# Editing a minibinder against a Nitrospirota anti-sigma factor antagonist

The starting design is a 77-residue minibinder with four helices, modelled against a largely helical face of an anti-sigma factor antagonist from Nitrospirota. All structures and binding effects here are computed and would need testing in the lab.

Target: MVDVVVRSVKGATVVDLHGRLDYRARWQLKAVINQCCLTEPEHLIVNLEDVTFIDSAGLGFLVLAYLRFTGLKRRMTWIQPKGAMATVFDDLRLRELVPIFTTEQEALAIV

Starting design: DEEYEAAKLLLKLFKKMGKAMGDDGPEFFGGKPLDPDNPKDAERVLEFIRSMADNKEEFEELIKRLSSDKVQDWLRR

Predicted starting complex, target first:
Amino acid sequence: MVDVVVRSVKGATVVDLHGRLDYRARWQLKAVINQCCLTEPEHLIVNLEDVTFIDSAGLGFLVLAYLRFTGLKRRMTWIQPKGAMATVFDDLRLRELVPIFTTEQEALAIV
Amino acid sequence: DEEYEAAKLLLKLFKKMGKAMGDDGPEFFGGKPLDPDNPKDAERVLEFIRSMADNKEEFEELIKRLSSDKVQDWLRR
Repeated sequence: MVDVVVRSVKGATVVDLHGRLDYRARWQLKAVINQCCLTEPEHLIVNLEDVTFIDSAGLGFLVLAYLRFTGLKRRMTWIQPKGAMATVFDDLRLRELVPIFTTEQEALAIV
Repeated sequence: DEEYEAAKLLLKLFKKMGKAMGDDGPEFFGGKPLDPDNPKDAERVLEFIRSMADNKEEFEELIKRLSSDKVQDWLRR
């Protein structure tokens, strides 16, 4: 089960995800991405710091969300998860596909 | 078929991520590994892509972006 919190910070929208990002999370992710696609913030930040588990299904959903939202010619960035999952993100070289930062401050600093 | 090619690319994406994460690939397709060369598996993934889009225009844009040079280059690494 993933929990979603949406907040506004310095003109960006931040989506905080908590818990497990697997196949069962797809409806919560679709719902929040639908909302973001309607409001079209200039910068959408997906915060993965408090995600405790990600599998290939969950990561695939995140990549689809990235492609979907950036198709609106708006910016999306991620804040990487902690611990071992950050190492997996590095091994996959996900930064070559998606702008990923270590902290919210770094993500907010881009213009 | 552009849709079929995008579905195959998404299957390759799931396999690449599954290897890195140590899972057998997307279990949501019945707990069996997906085969990018199997048309039935491609159709399952295409229906999944369609379900994650909110309308036909988003679906078509998502298909194009999955087939982009950036995504394909990342898959080839």

The binder's first helix lays Met17 and Met21 against a patch around target Ser56, Leu59 and Leu92. Its second and third helices cover target Phe61, Leu64, Leu67 and Arg68, while the fourth brings Trp74 to target Leu94 and Leu97. Each step edits the template, meaning the best design so far, and is compared with it.

## Step 1: R65N

R65N is predicted to be neutral, leaving the template unchanged. In the binder's third helix, Arg65 lies along target Leu67, Thr70 and Gly71, hydrogen bonding to Thr70 and the Leu67 backbone. The shorter asparagine reaches only Leu67. New salt bridges from binder Asp54 to target Lys30 and Arg68 may offset that loss.

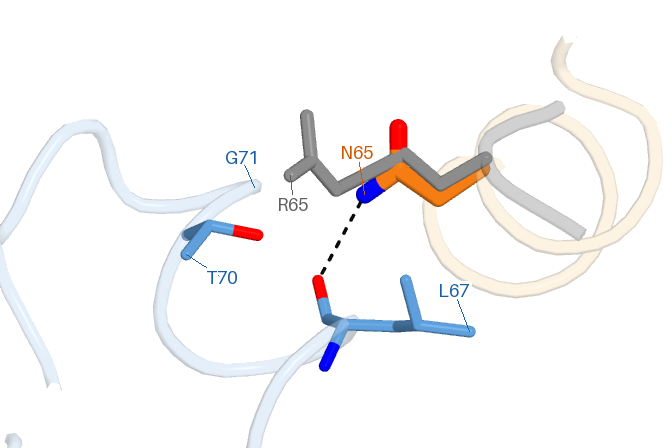
R65N beside target Leu67, Thr70 and Gly71, with the old side chain gray, the new one orange and target residues blue. These views use one predicted model apiece and draw its polar contacts as dashes; the discussion ignores those that don't recur across predictions.

## Step 2: D23S

D23S leaves predicted affinity about the same and is not kept. Asp23, in a binder loop, hydrogen bonds to the side chain and backbone of target Ser56, whereas serine finds no lasting partner. Those bonds seem to add little, perhaps because water can replace them.

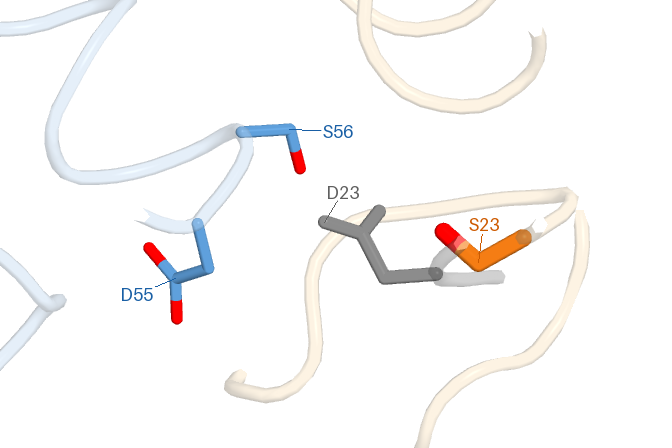
D23S with target Asp55 and Ser56.

## Step 3: K16E+F28K+D54E

K16E+F28K+D54E ranks lower and is dropped. Binder Glu16 only grazes target Leu92, where lysine had rested. Lys28 keeps the old ring's contact with target Tyr23 but loses Phe61. Glu54 retains the hydrogen bond to target Asn34 and adds a salt bridge to Lys30. Lost nonpolar contact may outweigh that bridge, though the edits cannot be separated.

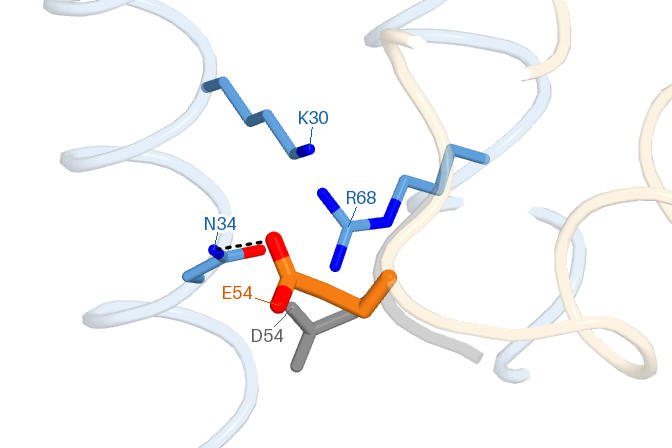
D54E with target Lys30, Asn34 and Arg68.

## Step 4: R65Q

Predicted affinity increases with R65Q, which becomes the template. Glutamine gives up arginine's hydrogen bonds but, unlike asparagine, still spans target Leu67, Thr70 and Gly71. Binder Glu61 also meets Gly71. The Asp54 salt bridges appear again, but they accompanied the neutral R65N too. A plausible reading is that glutamine preserves reach while removing a positive charge near target Arg68.

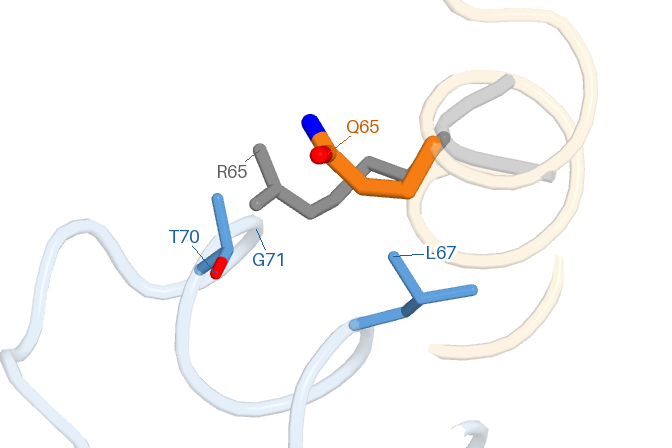
R65Q with target Leu67, Thr70 and Gly71.

## Step 5: L10F

The calculation favors L10F, and it is carried forward. Leu10, in the binder's first helix, touches target Leu64, and phenylalanine extends that contact to Gly60. Glycine has no side chain, so it probably leaves room for a ring to lie against the target helix. Binder Ile49 and Met52 also close in on Leu64.

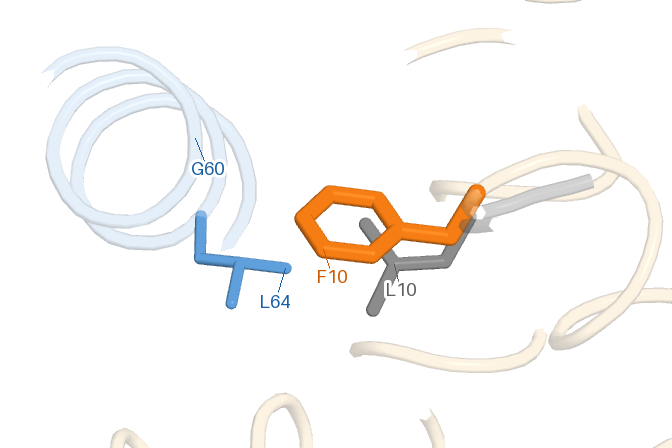
L10F with target Gly60 and Leu64.

## Step 6: W74F

Predicted binding is weaker with W74F, so tryptophan stays. Either ring on the binder's fourth helix sits against target Leu94 and Leu97, but only tryptophan hydrogen bonds to the backbone at Leu92 and Arg93. Phenylalanine lacks the indole NH, which likely explains the decline.

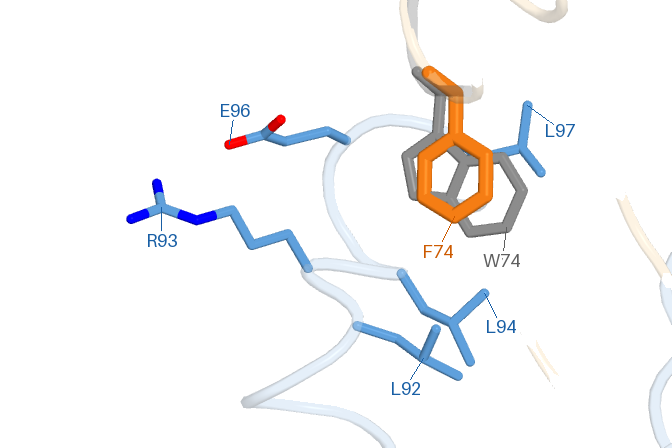
W74F with target Leu92, Arg93, Leu94, Glu96 and Leu97.

## Step 7: G30R+S51D+M52Q

G30R+S51D+M52Q is disfavored by the calculation and set aside. Binder loop position 30 stays clear of the target as either residue. In the second helix, Asp51 loses serine's contact with target Trp27, while Gln52 keeps Phe61 and Leu64 but loses methionine's side-chain contacts with Ala65 and Arg68. This step alone cannot assign the cost.

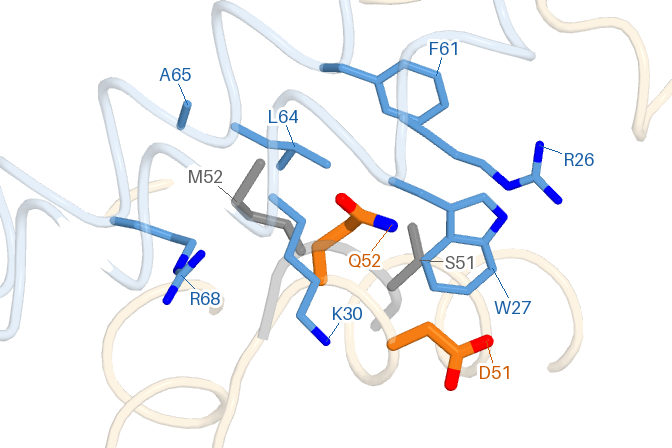
M52Q and S51D with target Arg26, Trp27, Lys30, Phe61, Leu64, Ala65 and Arg68.

## Step 8: M52Q

Alone, M52Q is predicted to be deleterious, and the template stands. Binder Met52 nestles among target Phe61, Leu64, Ala65 and Arg68, but glutamine retains only the backbone hydrogen bond to Arg68. The two residues are similar in length, so the polar amide is probably what suits this greasy site poorly.

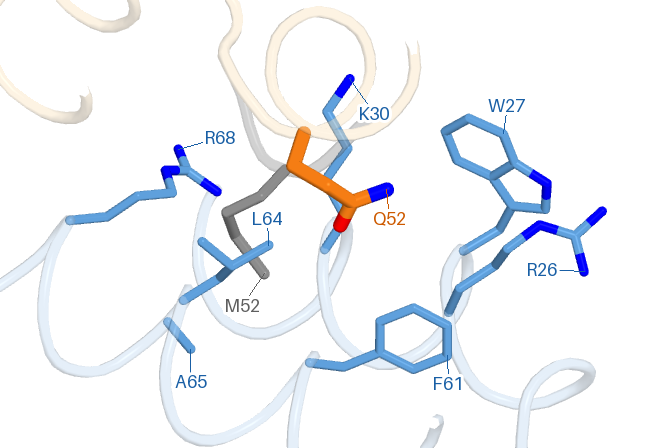
M52Q with nearby target residues, including Phe61, Leu64, Ala65 and Arg68.

## Step 9: E58Q

Predicted affinity decreases with E58Q, which is not kept. Glu58, in the binder's third helix, forms a salt bridge with target Arg68, and glutamine reduces this to a hydrogen bond. With shape nearly unchanged, the negative charge appears to matter. Binder Met52 also slips away from Ala65 and the Arg68 side chain.

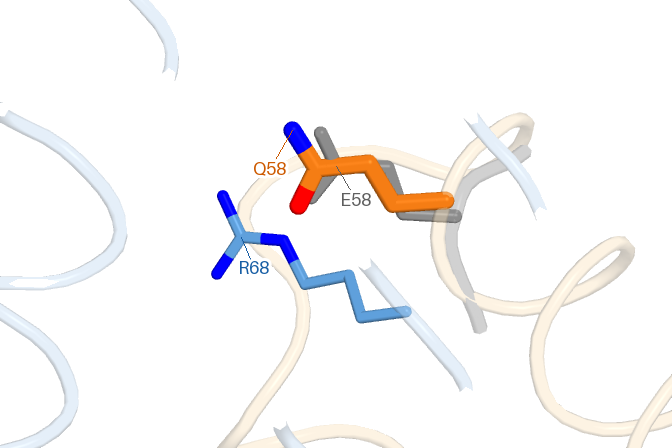
E58Q with target Arg68.

## Step 10: S51D+K56E+L66I

S51D+K56E+L66I ranks higher and becomes the template. This time binder Asp51 keeps target Trp27, adds Phe61 and forms a salt bridge with Arg26. Binder position 56 makes no lasting contact before or after, and Ile66 holds target Leu64 while releasing Leu67. The new bridge and a more negative binder could both suit this basic stretch of target, but no single edit can take the credit.

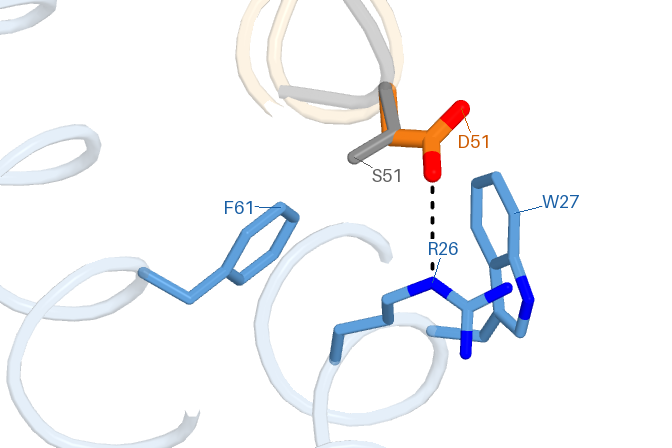
S51D with target Arg26, Trp27 and Phe61.

## Step 11: M52Q

On the updated template, M52Q again ranks lower and is discarded. Binder Gln52 now touches target Phe61 and Leu64, yet still lacks methionine's fit against Ala65 and Arg68. Binder Met17 also loses target Gly60 and Leu92. The repeated result strengthens the case for a nonpolar residue at position 52.

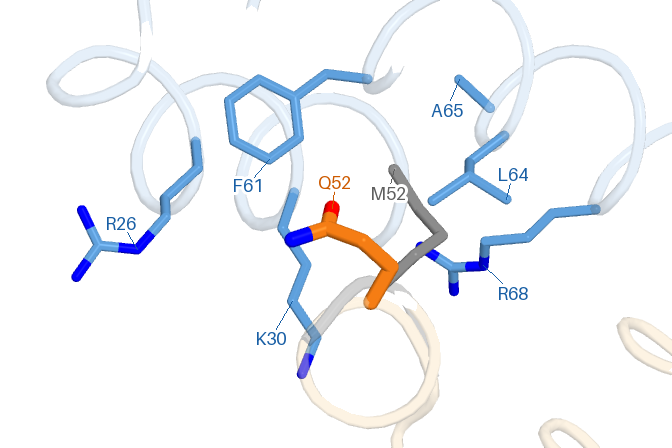
M52Q with nearby target residues, including Phe61, Leu64, Ala65 and Arg68.

## Step 12: M21F

M21F is predicted to be neutral, and methionine remains. The ring on the binder's first helix preserves contacts with target Asp55, Ser56, Leu59 and Val88 and adds Ile54. The site seems to accept either large hydrophobic residue without rewarding extra bulk.

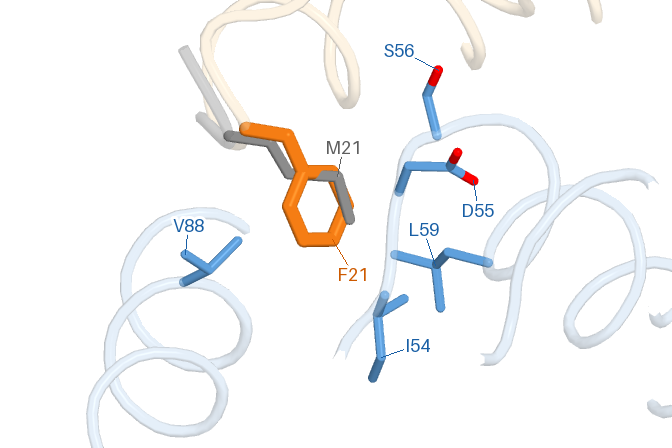
M21F with target Ile54, Asp55, Ser56, Leu59 and Val88.

## Step 13: L62F

The calculation disfavors L62F, so it is left behind. Leu62, in the binder's third helix, fits among target Leu64, Leu67 and Arg68. Phenylalanine loses Leu67, and the salt bridge from binder Asp51 to target Arg26 disappears. The flat ring may be the wrong shape for this space.

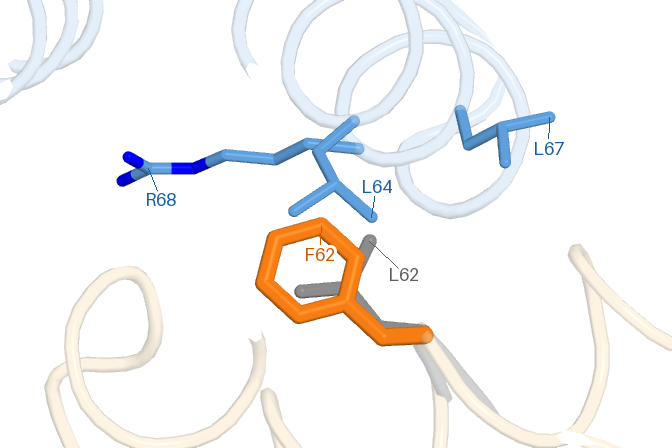
L62F with target Leu64, Leu67 and Arg68.

## Step 14: M17R+M21S+E27D

Predicted binding is far weaker with M17R+M21S+E27D, and the template is retained. Binder Arg17 gains a hydrogen bond to the target Ile54 backbone but loses Gly60 and brings charge against Leu59 and Leu92. Ser21 gives up all of methionine's contacts. Asp27, like the glutamate before it, sits near the similarly charged target Asp55. Replacing both methionines likely undermines the hydrophobic patch, though their separate costs are unknown.

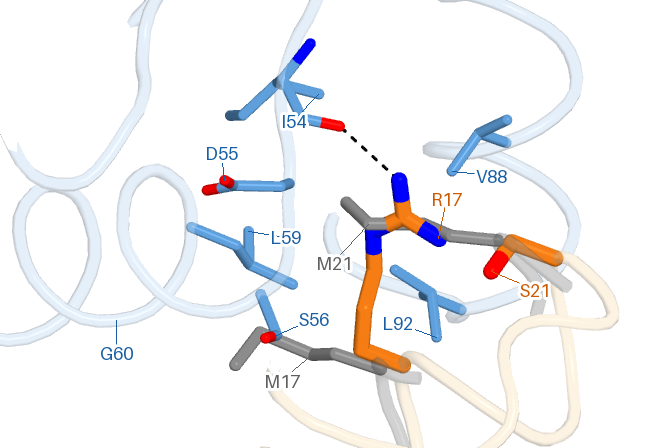
M17R and M21S with target Ile54, Asp55, Ser56, Leu59, Gly60, Val88 and Leu92.

## Step 15: A53L

A53L lowers predicted affinity and is not adopted. Ala53, in the loop after the binder's second helix, makes a backbone hydrogen bond to target Lys30. Leucine touches target Arg68 instead and loses that bond, suggesting that a larger side chain shifts the loop.

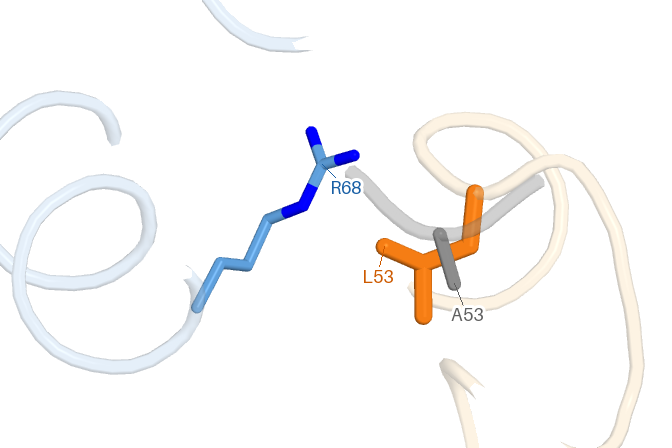
A53L with target Arg68.

## Step 16: A53Q

A53Q also ranks lower, so alanine stays. Binder Gln53 merely brushes target Lys30, without the backbone bond, and the first helix's contacts rearrange. Since polar and nonpolar replacements both fare worse, size is the likelier problem.

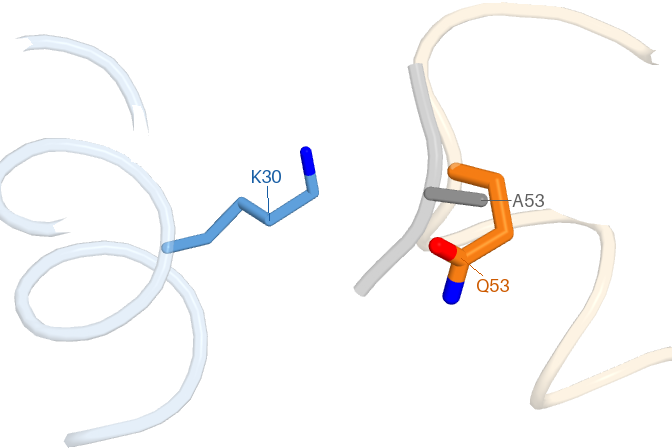
A53Q with target Lys30.

## Step 17: P26F+D51K+L62I

P26F+D51K+L62I is predicted to be deleterious and is dropped. Binder Pro26 skims target Ser56 and Ala57, while phenylalanine makes no lasting contact. Lys51 loses Phe61 and the Arg26 salt bridge, putting positive charge by a basic patch. Ile62 retains Arg68 but loses Leu64 and Leu67. Charge reversal and poorer packing could both contribute.

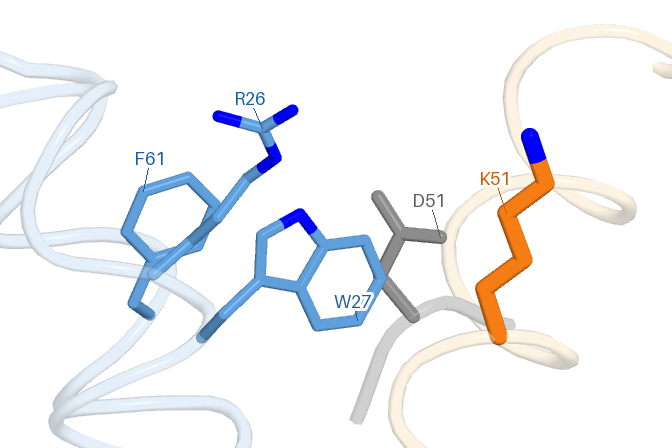
D51K with target Arg26, Trp27 and Phe61.

## Step 18: G30R

By itself, G30R is predicted to be neutral and is not kept. Neither residue in this binder loop engages the target. Together with step 8, this points to M52Q as the likelier liability in step 7.

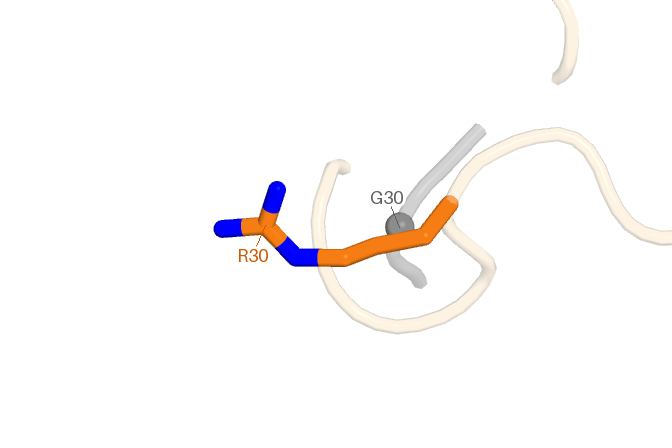
G30R, with no target residue close enough to be drawn.

## Step 19: D73R

D73R ranks about level with the template, which stays unchanged. Although it neighbors Trp74 in the binder's fourth helix, position 73 forms no stable target contact with either charge, which probably explains the indifference.

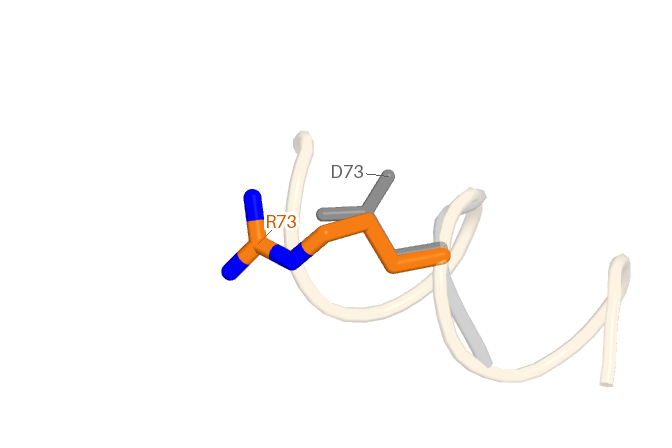
D73R, with no target residue near enough to be shown.

## The final design

The best design comes from step 10 and carries L10F+S51D+K56E+R65Q+L66I. It ranks far higher than the start, and its interface is predicted with confidence.

Final design: DEEYEAAKLFLKLFKKMGKAMGDDGPEFFGGKPLDPDNPKDAERVLEFIRDMADNEEEFEELIKQISSDKVQDWLRR

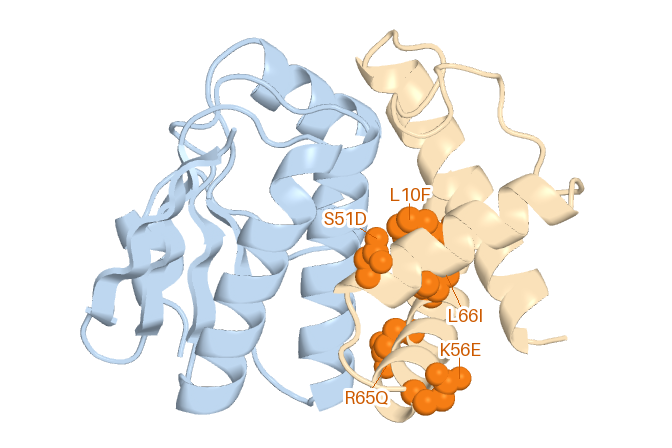
The final complex, with the target pale blue, the binder pale orange and side chains that differ from the start as orange spheres.

## What this target wants from a binder

The predictions favor close nonpolar coverage of the target helix running from Ser56 to Gly71. On the binder, that means an aromatic ring at position 10 over target Gly60, methionine at 52 against Phe61 and Ala65, and leucine at 62 between Leu64 and Leu67. Binder Phe48 also lies centrally, though it was never varied. Large hydrophobic residues at 17 and 21 cover the patch around target Leu59, with methionine or phenylalanine acceptable at 21. Tryptophan at 74 supplies both a ring and a hydrogen bond donor near target Leu92 to Leu97.

Around this core, the calculations favor acidic partners for the target's basic residues, most clearly binder Glu58 for Arg68. Binder Asp51 facing Arg26 fits that pattern but was never tested alone. Position 65 does best with a long, uncharged glutamine, and position 53 with a small alanine that preserves the backbone bond to target Lys30.

The changes predicted to be worth avoiding are polar replacements for the interface methionines, extra bulk at 53 or 62, and loss of the charge at 58 or the indole at 74. The edits tried at binder positions 23, 30 and 73 make little computed difference.